Designing a minibinder against a bacterial transaldolase

The binder covers a transaldolase surface made of several strands, the loops beside them and a neighbouring helix. This surface mixes aliphatic and aromatic side chains with charged groups and exposed backbone. The 63-residue starting design pairs its fourth strand with a target strand and rests its helix against the target helix.

Target sequence: MKIFIDTANVDEIISANDMGVICGVTTNPSLIAKEGRDFKEVIKEITTIVDGPISAEVISLKHEEMIDEGIELSKIHPNIVIKIPMTIEGLKAVNVLSSKGIKTNVTLVFSTAQALLAARAGATYVSLS

Starting binder sequence: MEELIIEREGKYLILRIGDFTATAEAKNPEKYGVNHPKIQDLREIMEVLKKEGVDDVEVSDLN

A model of the two together, with the target as the first chain:
């Protein structure tokens, strides 16, 4: 079953993983802030619980900084997927990260045209809003 | 033309076209059948993304 749970609460992730109902986790800065914990520490802990894709979102708004963040986050674990907002700068970052073999998840996609653009930029996953 | 299949698991809808899937969270999953306008919109997006080689799709909220 291919269910991605959208949370940064480790207890929820453990419970869902123990039930065998999830294959991955998506996070964002707001979810991680709710936990009151360090961003990279939470992401790293999730990689020890779930054997599957784990989305970690960049916070920078410029593609060069997004790329640097994505490369650094990808080093935490092979299952890390870099979550990037649907913007012009975001698509530039997706294109570069994809060329490096780093998986991405383009978020804040609201239309078919945006989904096509994200896919053409090299997105591995798309998150629709 | 492949059939759209909807599976319901708690608050989740799993939309499937062949082996391509999209997972959506919904307050009331029972209200979304294959002919619902939002489901047809999602189907269109899924068909584009499947053709372009995207692995999976997440939909945060159908509301």
């Amino acid at each position: 079953m291919k269910i991605f749970i959208d949370t940064a609460n480790v207890d929820e992730i453990i419970s869902a993983n123990d039930m065998g109902v999830i294959c991955g986790v998506t996070t964002n800065p707001s979810l991680i802030a709710k936990e009151g914990r360090d961003f990279k520490e939470v992401i790293k802990e999730i990689t020890t619980i779930v054997d599957g894709p784990i989305s970690a979102e960049v916070i920078s708004l410029k593609h060069e900084e997004m790329i640097d963040e994505g490369i650094e986050l990808s080093k935490i674990h092979p299952n890390i997927v870099i979550k990037i907002p649907m913007t012009i700068e975001g698509l530039k970052a997706v294109n570069v990260l994809s060329s490096k073999g780093i998986k991405t998840n383009v978020t804040l996609v609201f239309s078919t045209a945006q989904a096509l653009l994200a896919a053409r930029a090299g997105a591995t996953y798309v998150s629709l809003s | 033309m492949e059939e759209l299949i909807i599976e319901r698991e708690g608050k989740y809808l799993i939309l499937r076209i062949g082996d391509f899937t999209a997972t959506a969270e919904a307050k009331n999953p029972e209200k979304y059948g294959v002919n619902h306008p939002k489901i047809q919109d999602l189907r269109e997006i899924m068909e584009v993304l499947k053709k372009e080689g995207v692995d999976d799709v997440e939909v945060s909220d159908l509301n």

All structures and binding outcomes here are computed, not measured. Each trial mutates the current lead, meaning the best binder so far, and is compared with it. Target residues are labelled as such; all others belong to the binder.

1. What does Leu49Ser do in the binder's helix? Result: The prediction is essentially unchanged, and the starting design stays. Leucine packs against target Ala115 and Val126, whereas serine only grazes that alanine. Val57 also loses contact with target Leu128, and Glu58 with target Thr26. The contacts do not explain why these losses are tolerated.

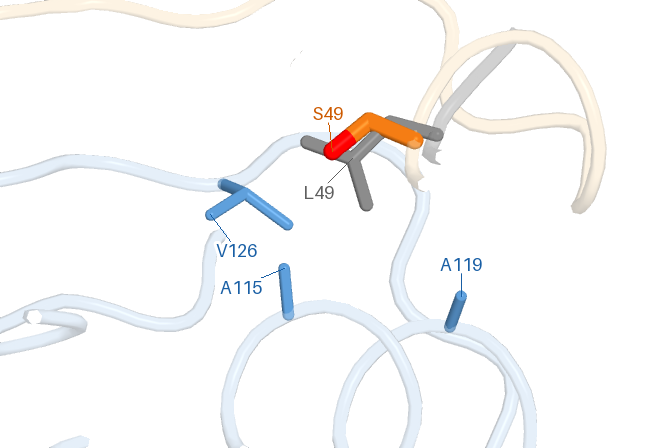
Leu49Ser near target Ala115, Ala119 and Val126, with the old side chain gray, the new one orange and target residues blue. Here and below, any dashes link polar atoms that lie close in one sampled model; a bond that most other predictions lack is treated as absent in the text.

2. How do the helix mutations Ile45Val and Glu52Leu fare together? Result: They bring a predicted loss. Ile45 contacts target Ser111, Thr112 and Leu128, and Glu52 forms a salt bridge with target Arg120. The variant cannot be placed reliably; reduced packing, the missing charge or both may be responsible.

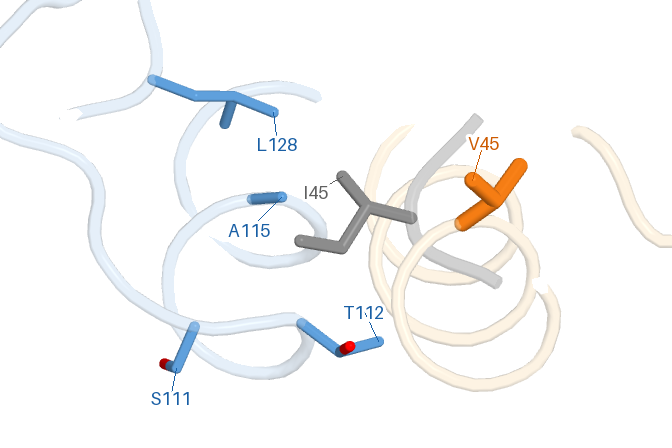
Ile45Val, laid onto the earlier design's pose, near target Ser111, Thr112 and Leu128.

3. What follows from Asp56His in the fourth strand? Result: This is a large predicted gain, and it becomes the current lead. Histidine keeps the contact with target Tyr125 and the backbone hydrogen bond to target Val126, while also reaching target Lys2 and Phe4. Its ring probably suits this aromatic patch better than a small carboxylate does.

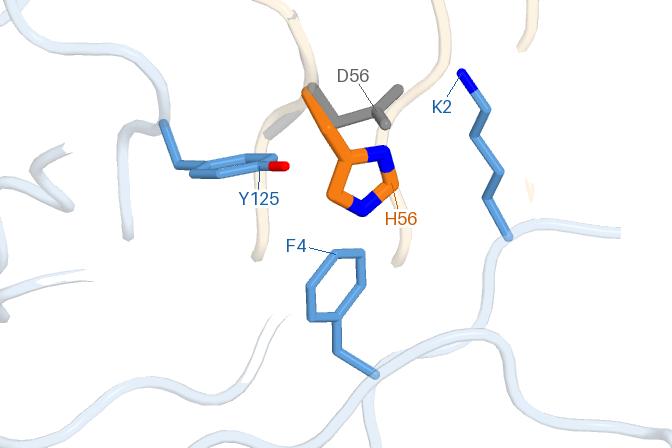
Asp56His beside target Lys2, Phe4 and Tyr125.

4. What happens with Ile45Ser in the helix and Val57Trp in the fourth strand? Result: The calculation strongly disfavors the pair. Both original residues touch target Leu128, and no dependable complex emerges without them. Serine may remove nonpolar packing and tryptophan may crowd the site, but their effects cannot be separated.

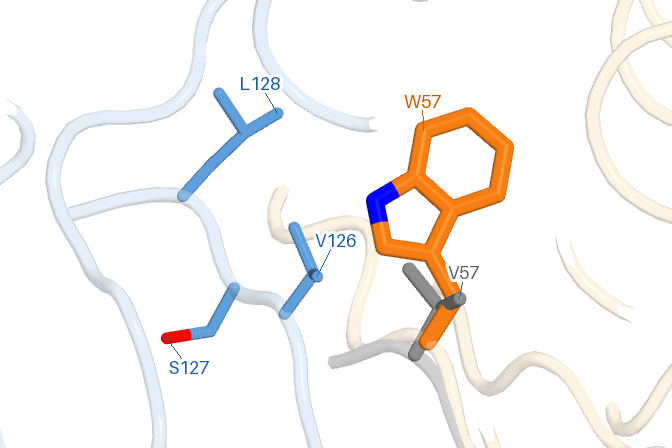
Val57Trp near target Val126, Ser127 and Leu128.

5. How does Asp55Pro affect the loop before the fourth strand? Result: It comes out far behind in the prediction. Aspartate lies against target Thr124 and Tyr125, sharing a backbone hydrogen bond with the former. The variant's placement is uncertain, but proline removes both a negative charge and a backbone NH, and may distort the loop.

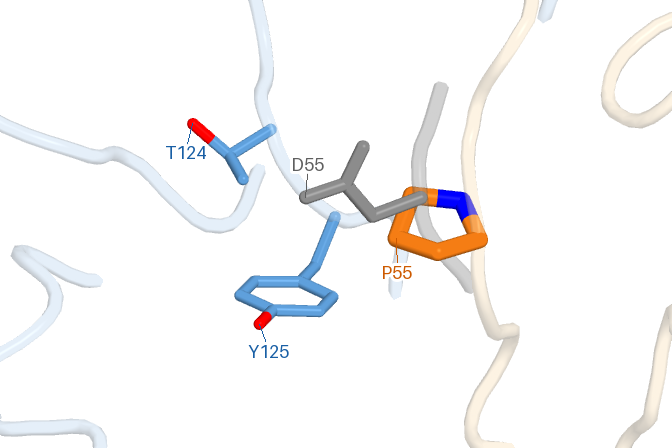
Asp55Pro beside target Thr124 and Tyr125.

6. What does Ser60Val change in the fourth strand? Result: The modelled interaction gets weaker. Backbone pairing with target Leu128 survives, but valine has no hydroxyl to make serine's additional hydrogen bond to that residue's backbone, which plausibly explains the cost.

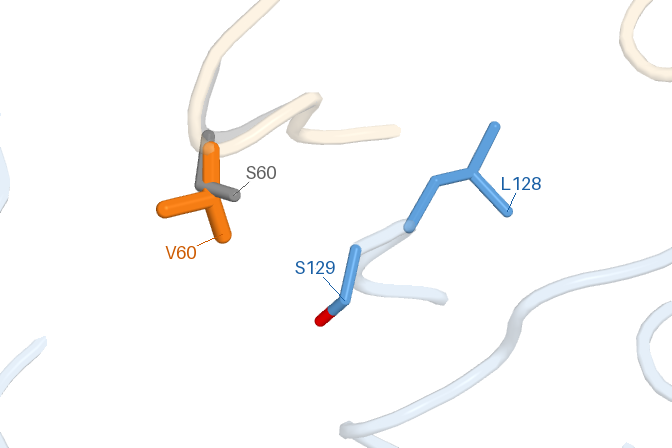
Ser60Val beside target Leu128 and Ser129.

7. What about Glu9Asp in the first strand with Glu52Arg in the helix? Result: The pair is inferior by the score. Asp9 picks up a contact with target Met1. Arg52 retains packing against target Leu116, Ala119 and Arg120, but replaces the salt bridge with neighbouring positive charges. Repulsion is a likely cause, though neither mutation is tested alone.

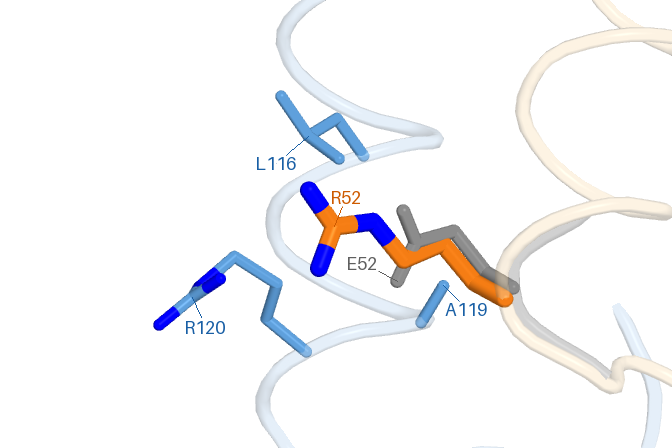
Glu52Arg near target Leu116, Ala119 and Arg120.

8. How does Thr23Val fare in the third strand? Result: It is disfavored by the calculation. In the current lead, threonine touches target Ile3 and hydrogen-bonds to the backbone of target Lys2. Valine has a similar shape and keeps only the packing, suggesting that the hydroxyl matters.

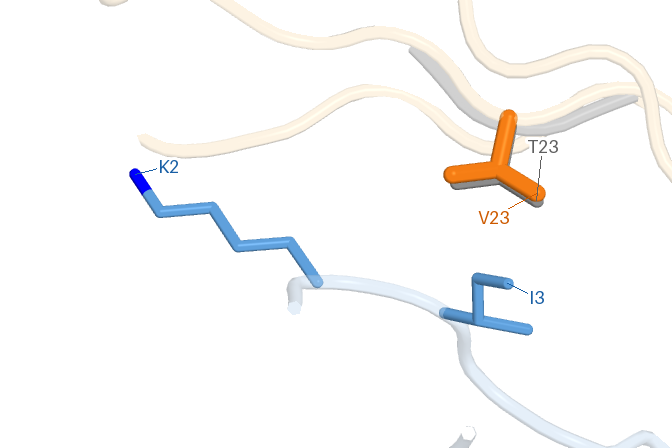
Thr23Val beside target Lys2 and Ile3.

9. What comes of Val54Asn in the loop and His56Trp in the fourth strand? Result: The predicted loss is large. Val54 sits against target Ala119, Tyr125 and Val126, and His56 against the aromatic patch. The variant has no trustworthy arrangement, so added polarity at 54 and excess bulk at 56 remain only possible explanations.

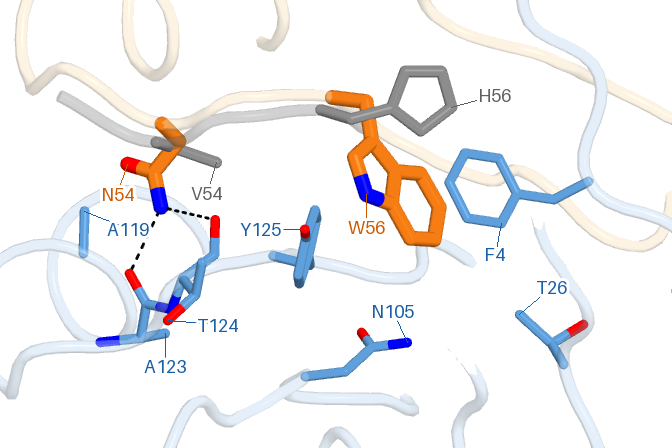
His56Trp and Val54Asn near target Phe4, Ala119 and Tyr125.

10. What does Glu52Val do in the helix? Result: The modelled interaction gets much weaker. Glutamate lies along target Leu116 and Ala119 and pairs with target Arg120. Valine's contacts cannot be assigned, but it is short, uncharged and less suited to helices. Together with the leucine and arginine variants, this suggests that an acidic residue belongs here.

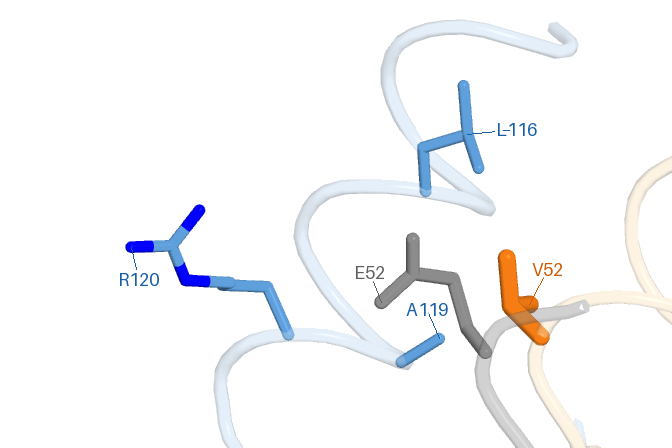
Glu52Val near target Leu116, Ala119 and Arg120.

11. How does the loop respond to Asp55Asn? Result: The variant is far inferior by the score. Asparagine preserves the packing against target Thr124 and Tyr125 and the backbone hydrogen bond, so contacts do not explain the drop. Losing the negative charge, as with proline, may matter.

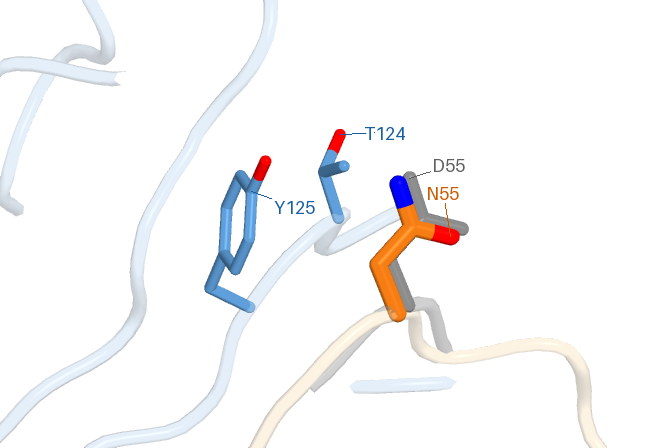
Asp55Asn beside target Thr124 and Tyr125.

12. What is the effect of Glu9Phe in the first strand? Result: It comes out behind in the prediction. Glutamate has no consistent target partner in the current lead, while phenylalanine reaches target Val21. That leaves the loss unexplained and shows that an added contact need not help.

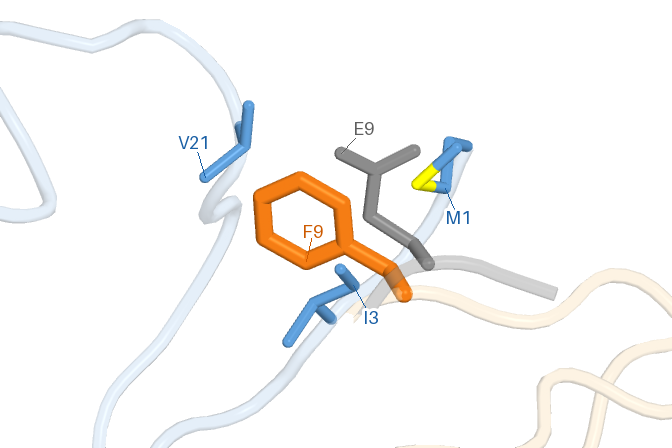
Glu9Phe near target Met1, Ile3 and Val21.

13. What happens with Val54Gln in the loop? Result: The calculation heavily disfavors it. Valine fits among target Ala119, Tyr125 and Val126, whereas the glutamine variant finds no reliable placement. As with the earlier asparagine, a polar amide seems poorly matched to this largely nonpolar spot.

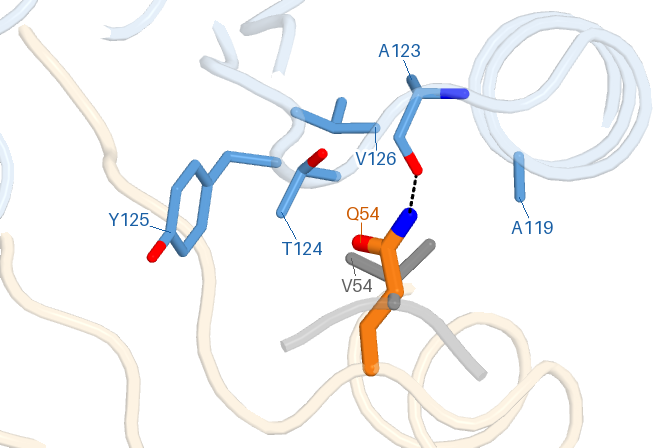
Val54Gln near target Ala119, Tyr125 and Val126.

14. How do Asp19Val in a loop and Glu58Asp in the fourth strand fare? Result: Together they give a large predicted loss. Asp19 makes no lasting target contact, while Glu58 hydrogen-bonds to target Thr26 and Ser127. A shorter side chain might not reach them, but the variant's geometry is uncertain and Asp19Val could also contribute.

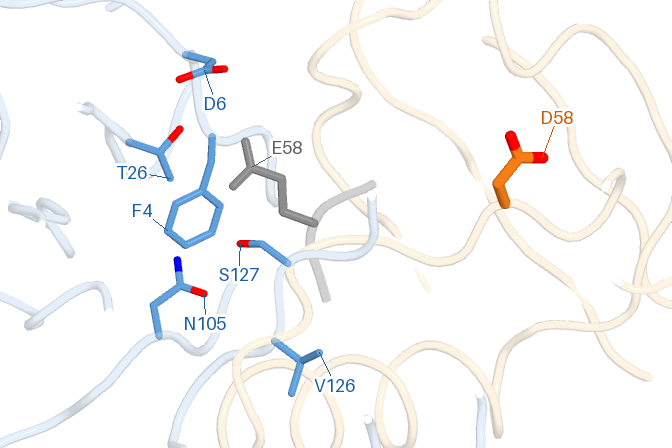
Glu58Asp, laid onto the earlier design's pose, near target Asp6, Thr26 and Ser127.

15. What does Glu58Phe do at that same strand position? Result: The calculation favors it, and it is carried forward. Phenylalanine gives up the side-chain hydrogen bonds but packs against target Phe4, Thr26, Asn105, Tyr125 and Ser127. Backbone pairing with target Val126 and Leu128 remains. The ring's broader coverage apparently outweighs the lost polar contacts.

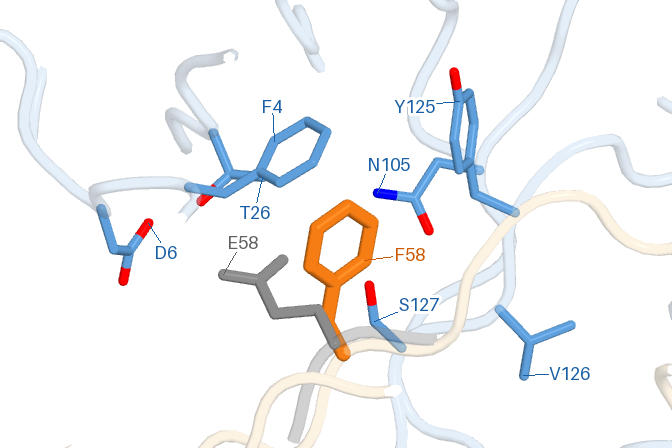
Glu58Phe among target Phe4, Thr26, Asn105, Tyr125 and Ser127.

16. What follows from His56Val, also in the fourth strand? Result: The modelled interaction becomes much weaker. Valine still touches target Phe4 and Tyr125, but the backbone bond to target Val126 disappears. Phe58 loses target Asn105, Tyr125 and Ser127, although Ile45 gains target Ser111. Histidine may therefore help seat the whole strand.

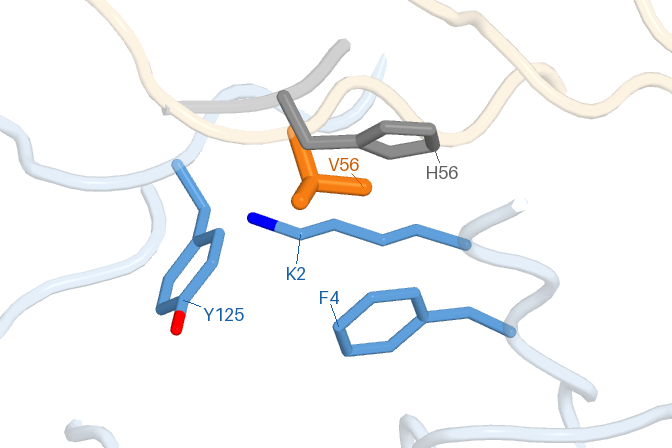
His56Val beside target Lys2, Phe4 and Tyr125.

17. What about Glu25Lys in the third strand with Asp55Glu in the loop? Result: The pair comes out ahead in the prediction and joins the current lead. Glu25 has no regular target partner, but Lys25 forms a salt bridge with target Asp6 and hydrogen-bonds to its backbone. Glu55 keeps aspartate's charge and contacts. Elsewhere, Glu7 meets target Met1 and Tyr12 bonds to the backbone of target Asp6. The new charge pair may contribute, though neither mutation is isolated.

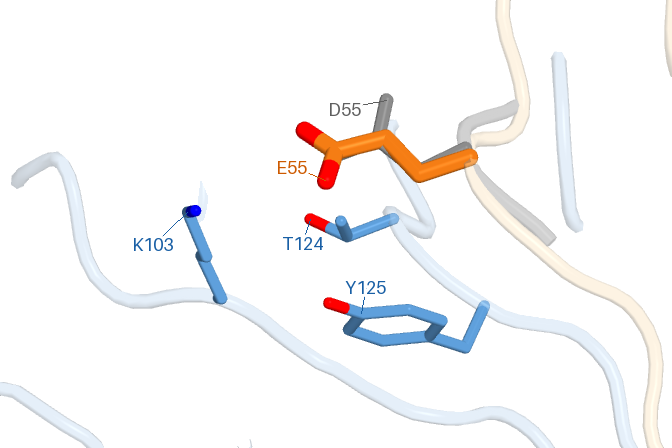
Asp55Glu near target Lys103, Thr124 and Tyr125.

18. How does Val57Leu fare in the fourth strand? Result: It is about level by the score, so valine stays. Packing shifts from target Leu128 to target Val126, and Glu9 loses a contact with target Met1. One nonpolar contact seems to substitute for another.

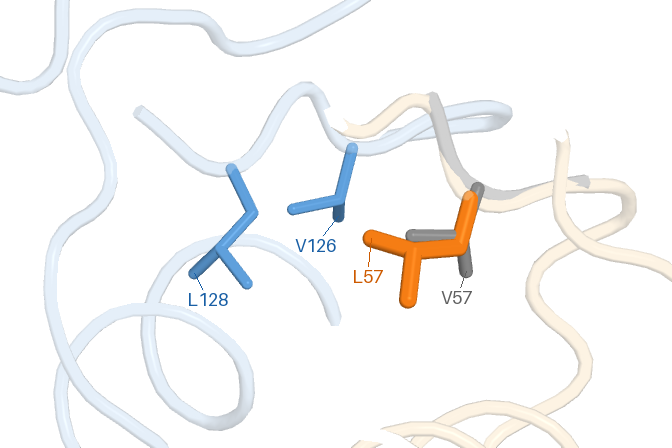
Val57Leu beside target Val126 and Leu128.

19. What do Asp41Lys and Leu42Ile do in the helix? Result: They yield a predicted gain, and both are kept. Lys41 hydrogen-bonds to target Thr112, where aspartate has no stable contact. Ile42 packs against target Leu128, which leucine only brushes. Longer reach, closer packing or both could account for the gain.

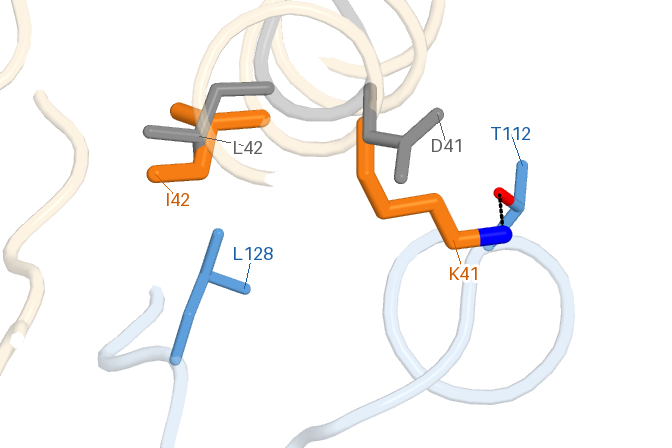
Leu42Ile and Asp41Lys near target Thr112 and Leu128.

The best design overall carries Glu25Lys, Asp41Lys, Leu42Ile, Asp55Glu, Asp56His and Glu58Phe. It comes out far ahead of the start in the prediction, with a confidently modelled interface. In this complex, Glu55 also forms a salt bridge with target Lys103 and a hydrogen bond to target Tyr125.

Final binder sequence: MEELIIEREGKYLILRIGDFTATAKAKNPEKYGVNHPKIQKIREIMEVLKKEGVEHVFVSDLN

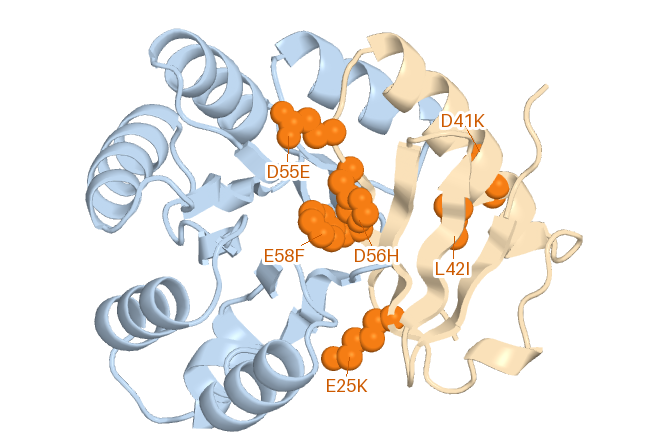
The final complex, with the target pale blue, the binder pale orange and side chains that differ from the start as orange spheres.

For this target, the predictions favor a binder whose loop and fourth strand pair with the backbone of target Thr124, Val126 and Leu128, while the rings of His56 and Phe58 cover target Phe4 and Tyr125. They favor compact, nonpolar Val54, acidic residues at 52 and 55 near target Arg120 and Lys103, and hydroxyls over valine at 23 and 60. Paired mutations lend less direct support to lysines at 25 and 41 and isoleucines at 42 and 45. Serine at 49 and leucine at 57 are tolerated. The changes to avoid, by these predictions, are removing the negative charge at 52 or 55, placing a polar amide at 54 and replacing the ring at 56 with valine.